User: Which surface of the target does the binder cover? The target is an alcohol dehydrogenase-like N-terminal domain-containing protein from Sparassis crispa, and the binder is a 63-residue minibinder.

Target sequence: MPAQQKALIVRYKQGPFVIRAVDIPTPGFGELLVKVESSALNPVDWKMQTRGIFITEYPAVLGLDAAGIVVGFGRRVSGFAIGDRVFTEGAFDNAHATFQQYILADADITAKVCTQHAMCPCLPLR

Starting binder sequence: QEIVFTIGNDLVRLEEAEEEDGWDLVVTIRHPDGRESEFPANAAPSREDAIRMGRLLAELHSN

This is the structural model for those sequences.
Amino acid sequence: MPAQQKALIVRYKQGPFVIRAVDIPTPGFGELLVKVESSALNPVDWKMQTRGIFITEYPAVLGLDAAGIVVGFGRRVSGFAIGDRVFTEGAFDNAHATFQQYILADADITAKVCTQHAMCPCLPLR
Amino acid sequence: QEIVFTIGNDLVRLEEAEEEDGWDLVVTIRHPDGRESEFPANAAPSREDAIRMGRLLAELHSN
């Protein structure tokens, strides 16, 4: 049986956000699996839900950005390790949308980040 | 306005405010190990939608 997680989904056009169990996606070529620690719900996400725009299939997972922890990766991924903190952009498909516990991320548009609790000087957050 | 509660061992804080284009909400989850997770939800269509979203985000990301 496939491993499952929780996701915030819209089940039908203009339907409410609800939590449902969904499969944890498997990272493919050039992809990371990221456990989400932060994701913003932005005005466009409410518009997608309330107006039913930009969604091509239901049920849909939404969300267009996330920060989190690398917990896996697929083939041909270099420069990342399990436990790395990262920021990435989501996409309009359910595997890369960010309102779920685990997402796929394209390594080419994913960046390592420092947190306010890290001794890394690259991104002082305050 | 803020609402504070727990889910399991996680401490959840919902902070909401009315803005020009809707209601903003930030969910902060403090885990037992001291890590914090943060989930902003901006421009909700109503205060009720913002609070409902805050509780959903808390449930989604709490242990």

Expert: It covers an exposed strand and the hydrophobic patch beside it. The binder's fourth strand runs along target Glu37 to Leu41, pairing backbones at Leu41, then passes target Pro43 and Trp46. The binder's helix lays Met53, Leu56 and Leu60 across a surface that includes target Lys6, Ala7, Leu8, Phe17 and Ile19. All structures and binding changes here are computational predictions, not measurements.

User: Each step is compared with the parent sequence, the best design so far. What does A41P/N42M/R52K do?

Expert: Predicted binding is much weaker, and no reliable complex emerges. In the parent, binder Asn42 pairs with the backbone of target Leu41, and binder Arg52 hydrogen-bonds to the backbone of target Phe17. Proline may distort the pairing strand, though the substitutions cannot be separated.

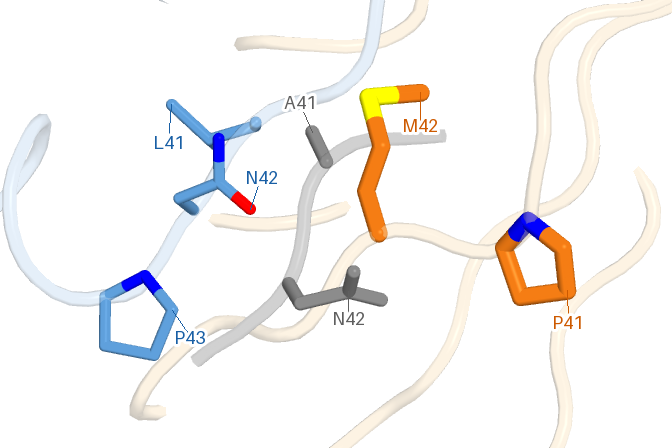
Binder N42M and A41P near target Leu41, Asn42 and Pro43, with old side chains gray, new ones orange and target residues blue. Throughout, dashed lines are the polar contacts of just the one model drawn; a bond that most other predictions lack is treated as absent in the text.

User: And A41S/N42D/L56F?

Expert: Predicted affinity is lower. Binder Asp42 keeps the backbone bonds, Ser41 remains peripheral, and Phe56 touches the same residues as leucine did. However, binder Arg52 loses its bond to target Phe17, perhaps because the bulkier ring shifts the helix.

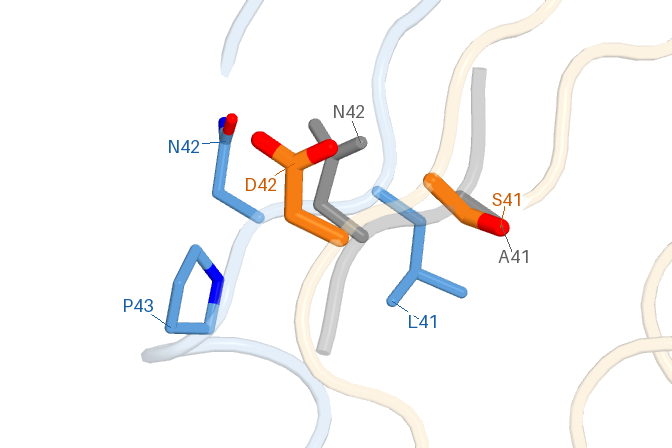
Binder N42D and A41S beside target Leu41, Asn42 and Pro43.

User: What about A43H/A44I/E59K?

Expert: It is far inferior by the score. The new side chains keep their partners, target Pro43, Trp46 and Ile19, but contacts elsewhere go: binder Met53 leaves target Leu8, His61 leaves target Val36, and Asn42 loses its bond to target Trp46. Binder Arg35 also approaches the like charge of target Arg85. The binder may sit less snugly overall.

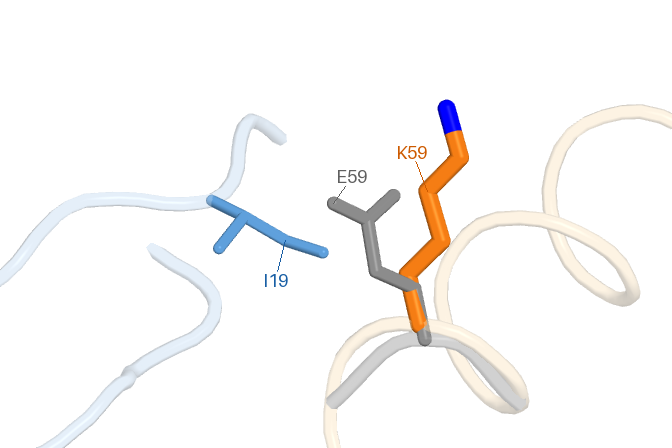
Binder E59K beside target Ile19.

User: How does F39M/L56N/L60A fare?

Expert: It is expected to be a much weaker binder, with no dependable placement. Binder Phe39 lies along the target strand in the parent, while Leu56 and Leu60 rest on the neighboring patch. Polar asparagine and small alanine probably cover that patch poorly.

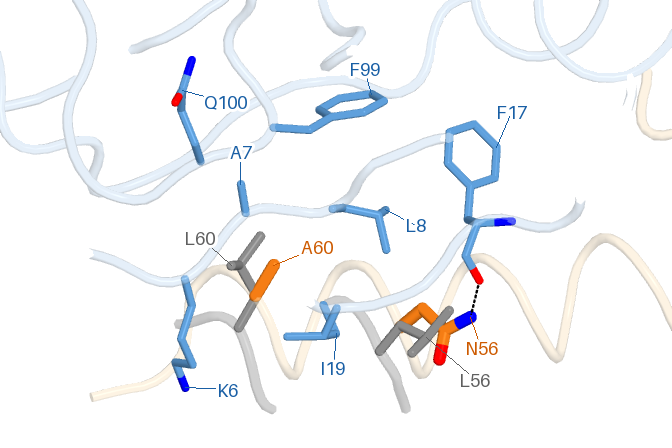
Binder L60A and L56N with target Lys6, Ala7, Leu8, Phe17, Ile19, Phe99 and Gln100.

User: What happens with L56M/E59Q/L60P?

Expert: Predicted affinity is far lower, and the docking is uncertain. All three positions belong to the helix facing target Lys6 and Ile19. Proline lacks the backbone NH a helix needs, making it a plausible cause.

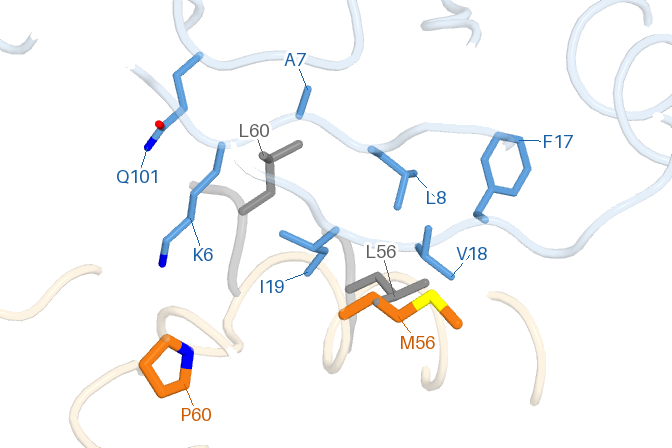
Binder L56M and L60P with target Lys6, Ala7, Leu8, Phe17, Val18, Ile19 and Gln101.

User: And M53N/H61F?

Expert: Predicted binding is weaker. Binder Met53 spans target Leu8, Phe17, Leu41 and Trp46, whereas the shorter, polar asparagine reaches only the aromatic residues. Binder Phe61 keeps target Val36 and adds Gln100, apparently too little to compensate.

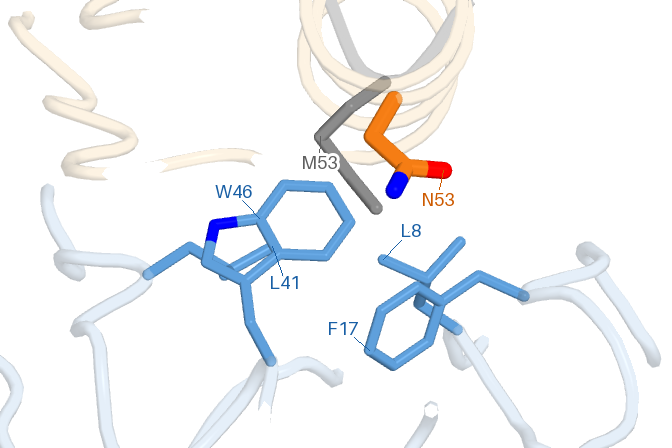
Binder M53N among target Leu8, Phe17, Leu41 and Trp46.

User: What does N42I/A44S/E59Q give?

Expert: Predicted affinity is about the same, so the parent stays. Binder Ile42 keeps the strand pairing and touches target Pro43, but loses the bond to target Trp46, which binder Ser44 now hydrogen-bonds instead. Binder Gln59 no longer rests on target Ile19. Gains and losses may cancel.

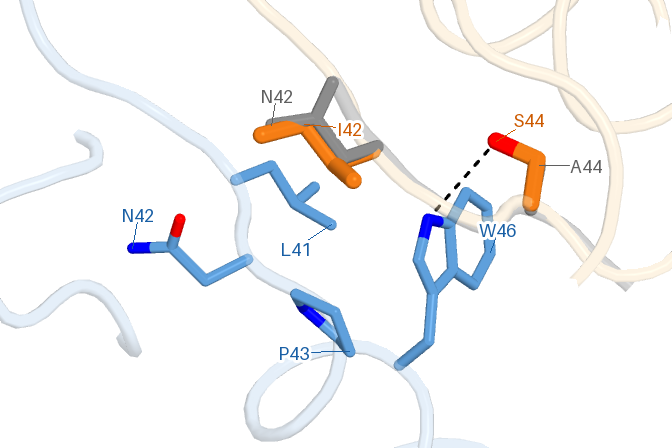
Binder N42I and A44S with target Leu41, Asn42, Pro43 and Trp46.

User: How about F39L/A43R?

Expert: It is level with the parent by the score. Binder Leu39 still covers target Ser38 and Ser39, though not Glu37, and binder Arg43 touches target Pro43 as alanine did. Both positions seem to allow some variation.

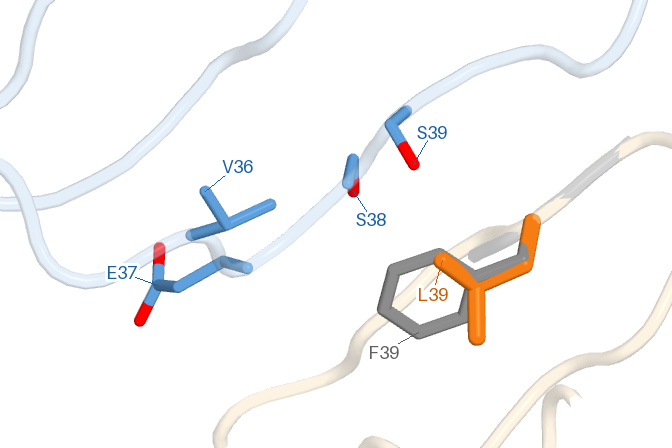
Binder F39L along target Val36, Glu37, Ser38 and Ser39.

User: And F39I/A44D/L60F?

Expert: Predicted binding is far weaker, without a trustworthy complex. Aspartate puts a charge where binder Ala44 meets target Trp46, and phenylalanine adds bulk where binder Leu60 meets target Lys6 and Ala7. Either could hurt, as could reshaping binder position 39.

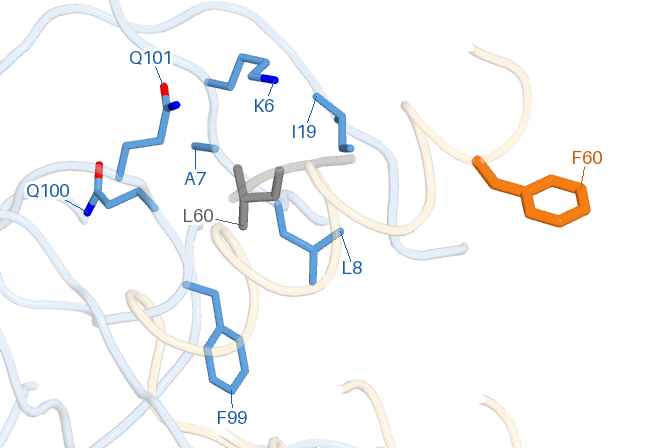
Binder L60F, laid onto the parent's pose, with target Lys6, Ala7, Leu8, Ile19, Phe99, Gln100 and Gln101.

User: What comes of M53P/L60A?

Expert: The variant is greatly inferior by the score and finds no convincing position. It shrinks hydrophobic side chains at separate points along the binder's helix and puts proline within it, probably harming both packing and shape.

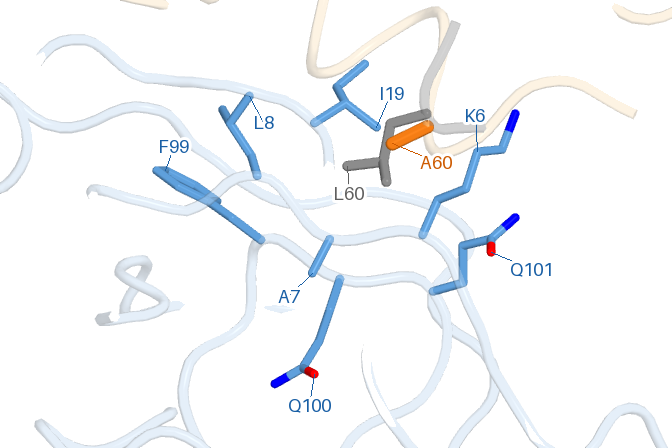
Binder L60A with target Lys6, Ala7, Leu8, Ile19, Phe99, Gln100 and Gln101.

User: What about F39Y/A43R/R52Y?

Expert: Predicted binding is essentially unchanged. Binder Tyr39 retains phenylalanine's packing and adds a hydrogen bond to the backbone of target Glu37. Binder Arg43 stays on target Pro43, and Tyr52 preserves the bond to target Phe17, suggesting that this contact needs no positive charge.

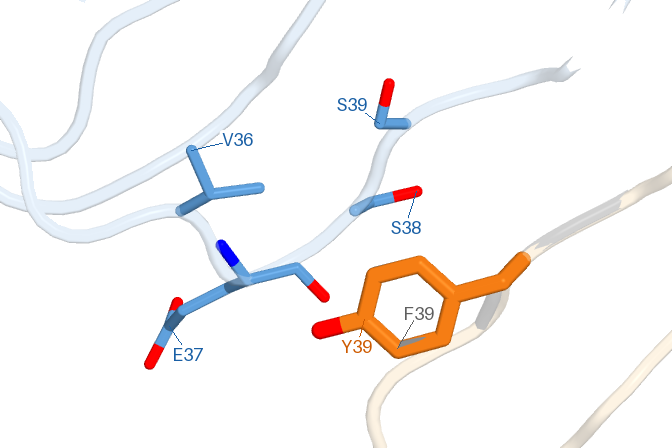
Binder F39Y along target Val36, Glu37, Ser38 and Ser39.

User: How does L57D/E59Q/L60Q do?

Expert: Predicted affinity is much lower, and no pose is credible. Binder Leu57 only grazes target Leu8 in the parent, but may support the binder's own core. Since E59Q appears in an earlier neutral variant, replacing the leucines with charged and polar residues is the likelier problem.

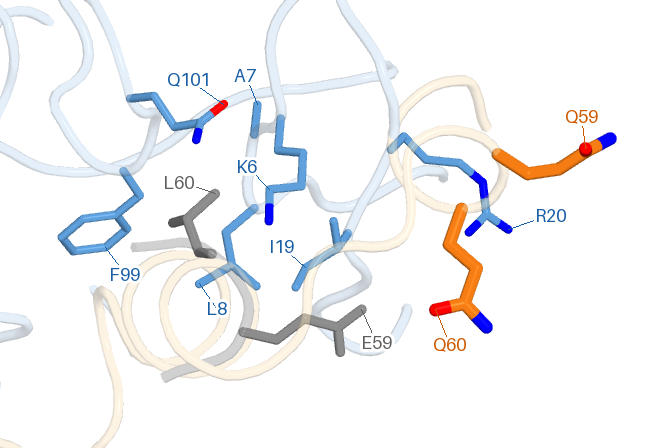
Binder L60Q and E59Q, laid onto the parent's pose, with target Lys6, Ala7, Leu8, Ile19, Arg20, Phe99 and Gln101.

User: And N42E/M53N/H61F?

Expert: This is expected to be a weaker binder, like M53N/H61F alone. Binder Glu42 keeps the backbone bonds and touches target Pro43, but Asn53 again misses target Leu8 and Leu41. Binder Glu59 also loses its bond to target Lys6.

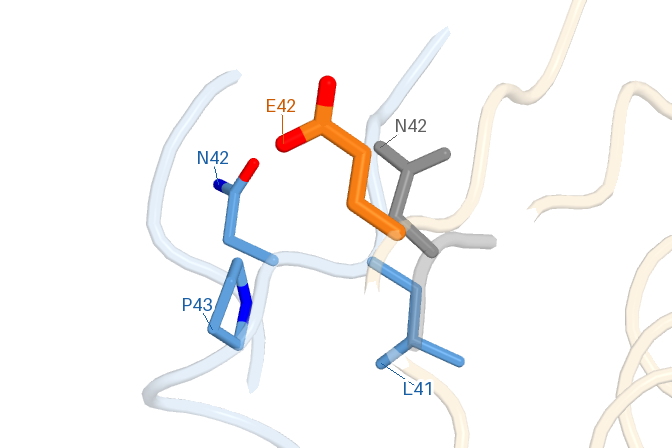
Binder N42E beside target Leu41, Asn42 and Pro43.

User: What does S37L/E38R/N42E do?

Expert: Predicted affinity hardly moves. Binder Leu37 rests against target Glu37, which serine scarcely reaches. Binder Arg38 and Glu42 keep their predecessors' bonds, which use the binder's backbone and so may be indifferent to the new charges.

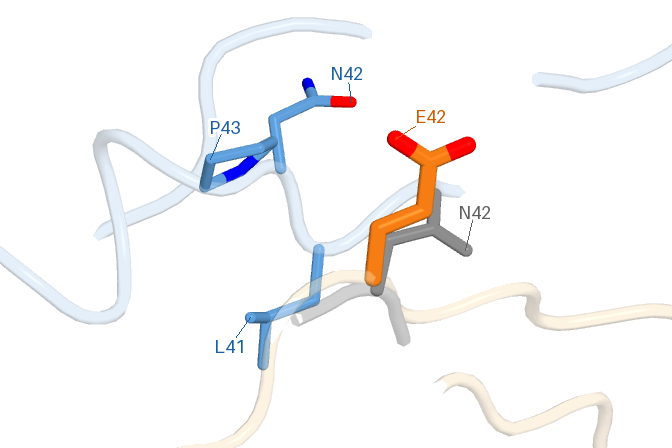
Binder N42E with target Leu41, Asn42 and Pro43.

User: How about N42E/A43F/R52K?

Expert: It is inferior by the score. Binder Glu42 holds the backbone bonds and Phe43 still meets target Pro43, but Lys52 has no lasting contact. Losing the bond to target Phe17 is a reasonable explanation, though A43F may contribute.

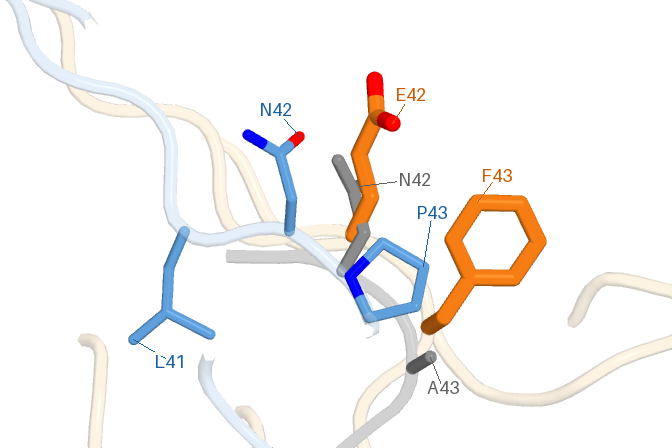
Binder N42E and A43F beside target Leu41, Asn42 and Pro43.

User: And S37L/P40W?

Expert: Predicted binding is stronger, and this becomes the parent sequence. Binder Trp40 keeps proline's contacts with target Ala40 and Leu41 and adds backbone pairing with target Ser39, plausibly because it has the NH that proline lacks. Binder Leu37 lies against target Glu37, Asn42 gains hydrogen bonds, and Leu57 reaches target Leu41, although binder Arg35 loses its salt bridge to target Glu37. S37L's earlier neutral appearance points toward P40W, without isolating it.

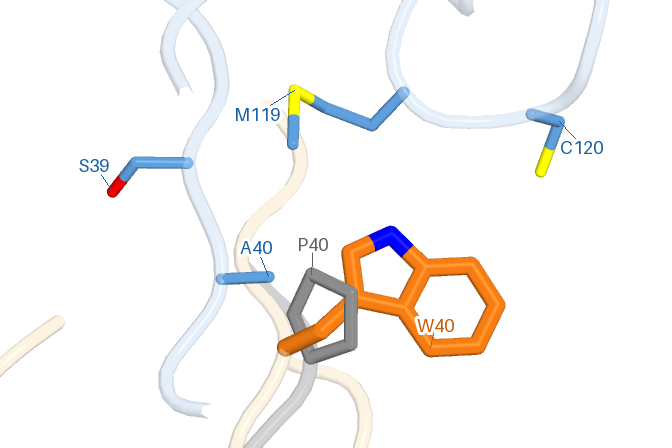
Binder P40W with target Ser39, Ala40, Met119 and Cys120.

User: On that parent, what does N42I/M53W/L60W give?

Expert: Predicted affinity is lower. Both binder tryptophans reach target Phe99, but Ile42 gives up asparagine's side-chain bonds, binder Arg52 and Glu59 lose their bonds to target Phe17 and Lys6, and binder Leu57 leaves target Leu41. The large rings may displace the helix, so broader contact need not mean a better fit.

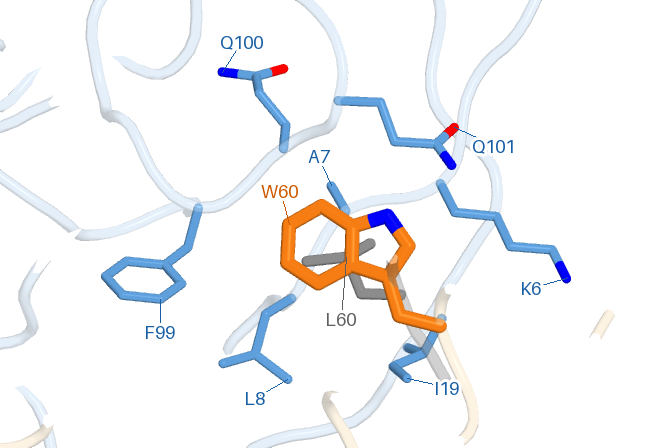
Binder L60W with target Lys6, Ala7, Leu8, Ile19, Phe99, Gln100 and Gln101.

User: What about F39Y/L56I?

Expert: It is expected to be a far weaker binder. Binder Tyr39 keeps its packing and bonds to the backbone of target Val36. Binder Ile56, however, misses target Phe17, and binder Arg52 loses its bond there too. F39Y is tolerated in a variant of the earlier parent, so suspicion falls on isoleucine, whose branch near the backbone suits helices less well.

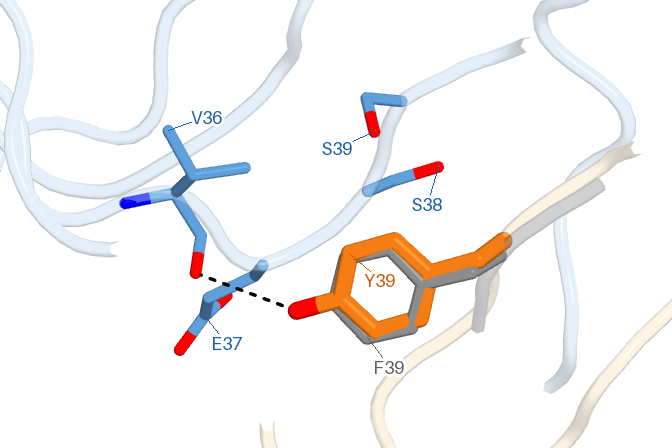
Binder F39Y beside target Val36, Glu37, Ser38 and Ser39.

User: And E38R/N42L/S62A?

Expert: Predicted affinity is higher, so these substitutions carry forward. Binder Leu42 keeps the backbone bonds and trades asparagine's side-chain bonds for nonpolar contact with target Pro124. Binder Arg38 bonds as glutamate did, and Ala62 remains marginal. Elsewhere, binder Asp21 and Asp24 form salt bridges with target Arg126. The interface seems to widen, though no single substitution can take the credit.

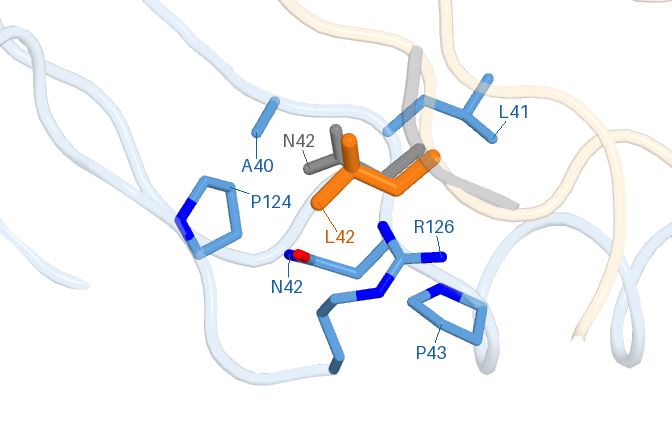
Binder N42L with target Ala40, Leu41, Asn42, Pro43, Pro124 and Arg126.

User: Which design is best overall, and what does this target want?

Expert: The best combines S37L/E38R/P40W/N42L/S62A. Its predicted binding is much stronger than the starting design's, with a confidently modelled interface.

Final binder sequence: QEIVFTIGNDLVRLEEAEEEDGWDLVVTIRHPDGRELRFWALAAPSREDAIRMGRLLAELHAN

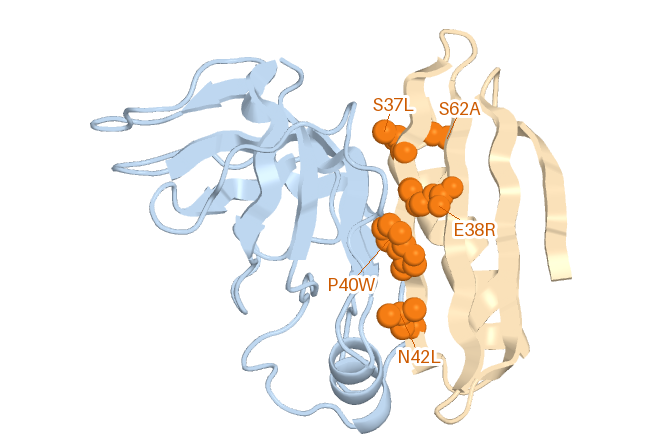
The whole final complex, with the target pale blue, the binder pale orange and side chains that differ from the start as orange spheres.

The predictions favor a binder strand that pairs with target Glu37, Ser39 and Leu41 through binder positions 38, 40 and 42. Position 40 appears to benefit from a free backbone NH, and in the final design Trp40 also covers target Cys122, Leu123 and Pro124, with Leu42 alongside. Binder position 39 suits phenylalanine, with some room for leucine or tyrosine, and position 44 a small, uncharged residue against target Trp46. At the edges, binder Asp21 and Asp24 complement target Arg126, and binder Arg35 again pairs with target Glu37.

On the helix, the predictions favor medium-sized hydrophobic side chains: binder Met53, Leu56 and Leu60 over target Lys6, Ala7, Leu8, Phe17, Ile19 and Leu41. Every variant altering one of these fares worse, though always alongside other substitutions. Binder position 52 should hydrogen-bond to the backbone of target Phe17, as arginine and tyrosine do. The predictions disfavor new prolines in the strand or helix, and polar, undersized or oversized residues on the helix's hydrophobic face.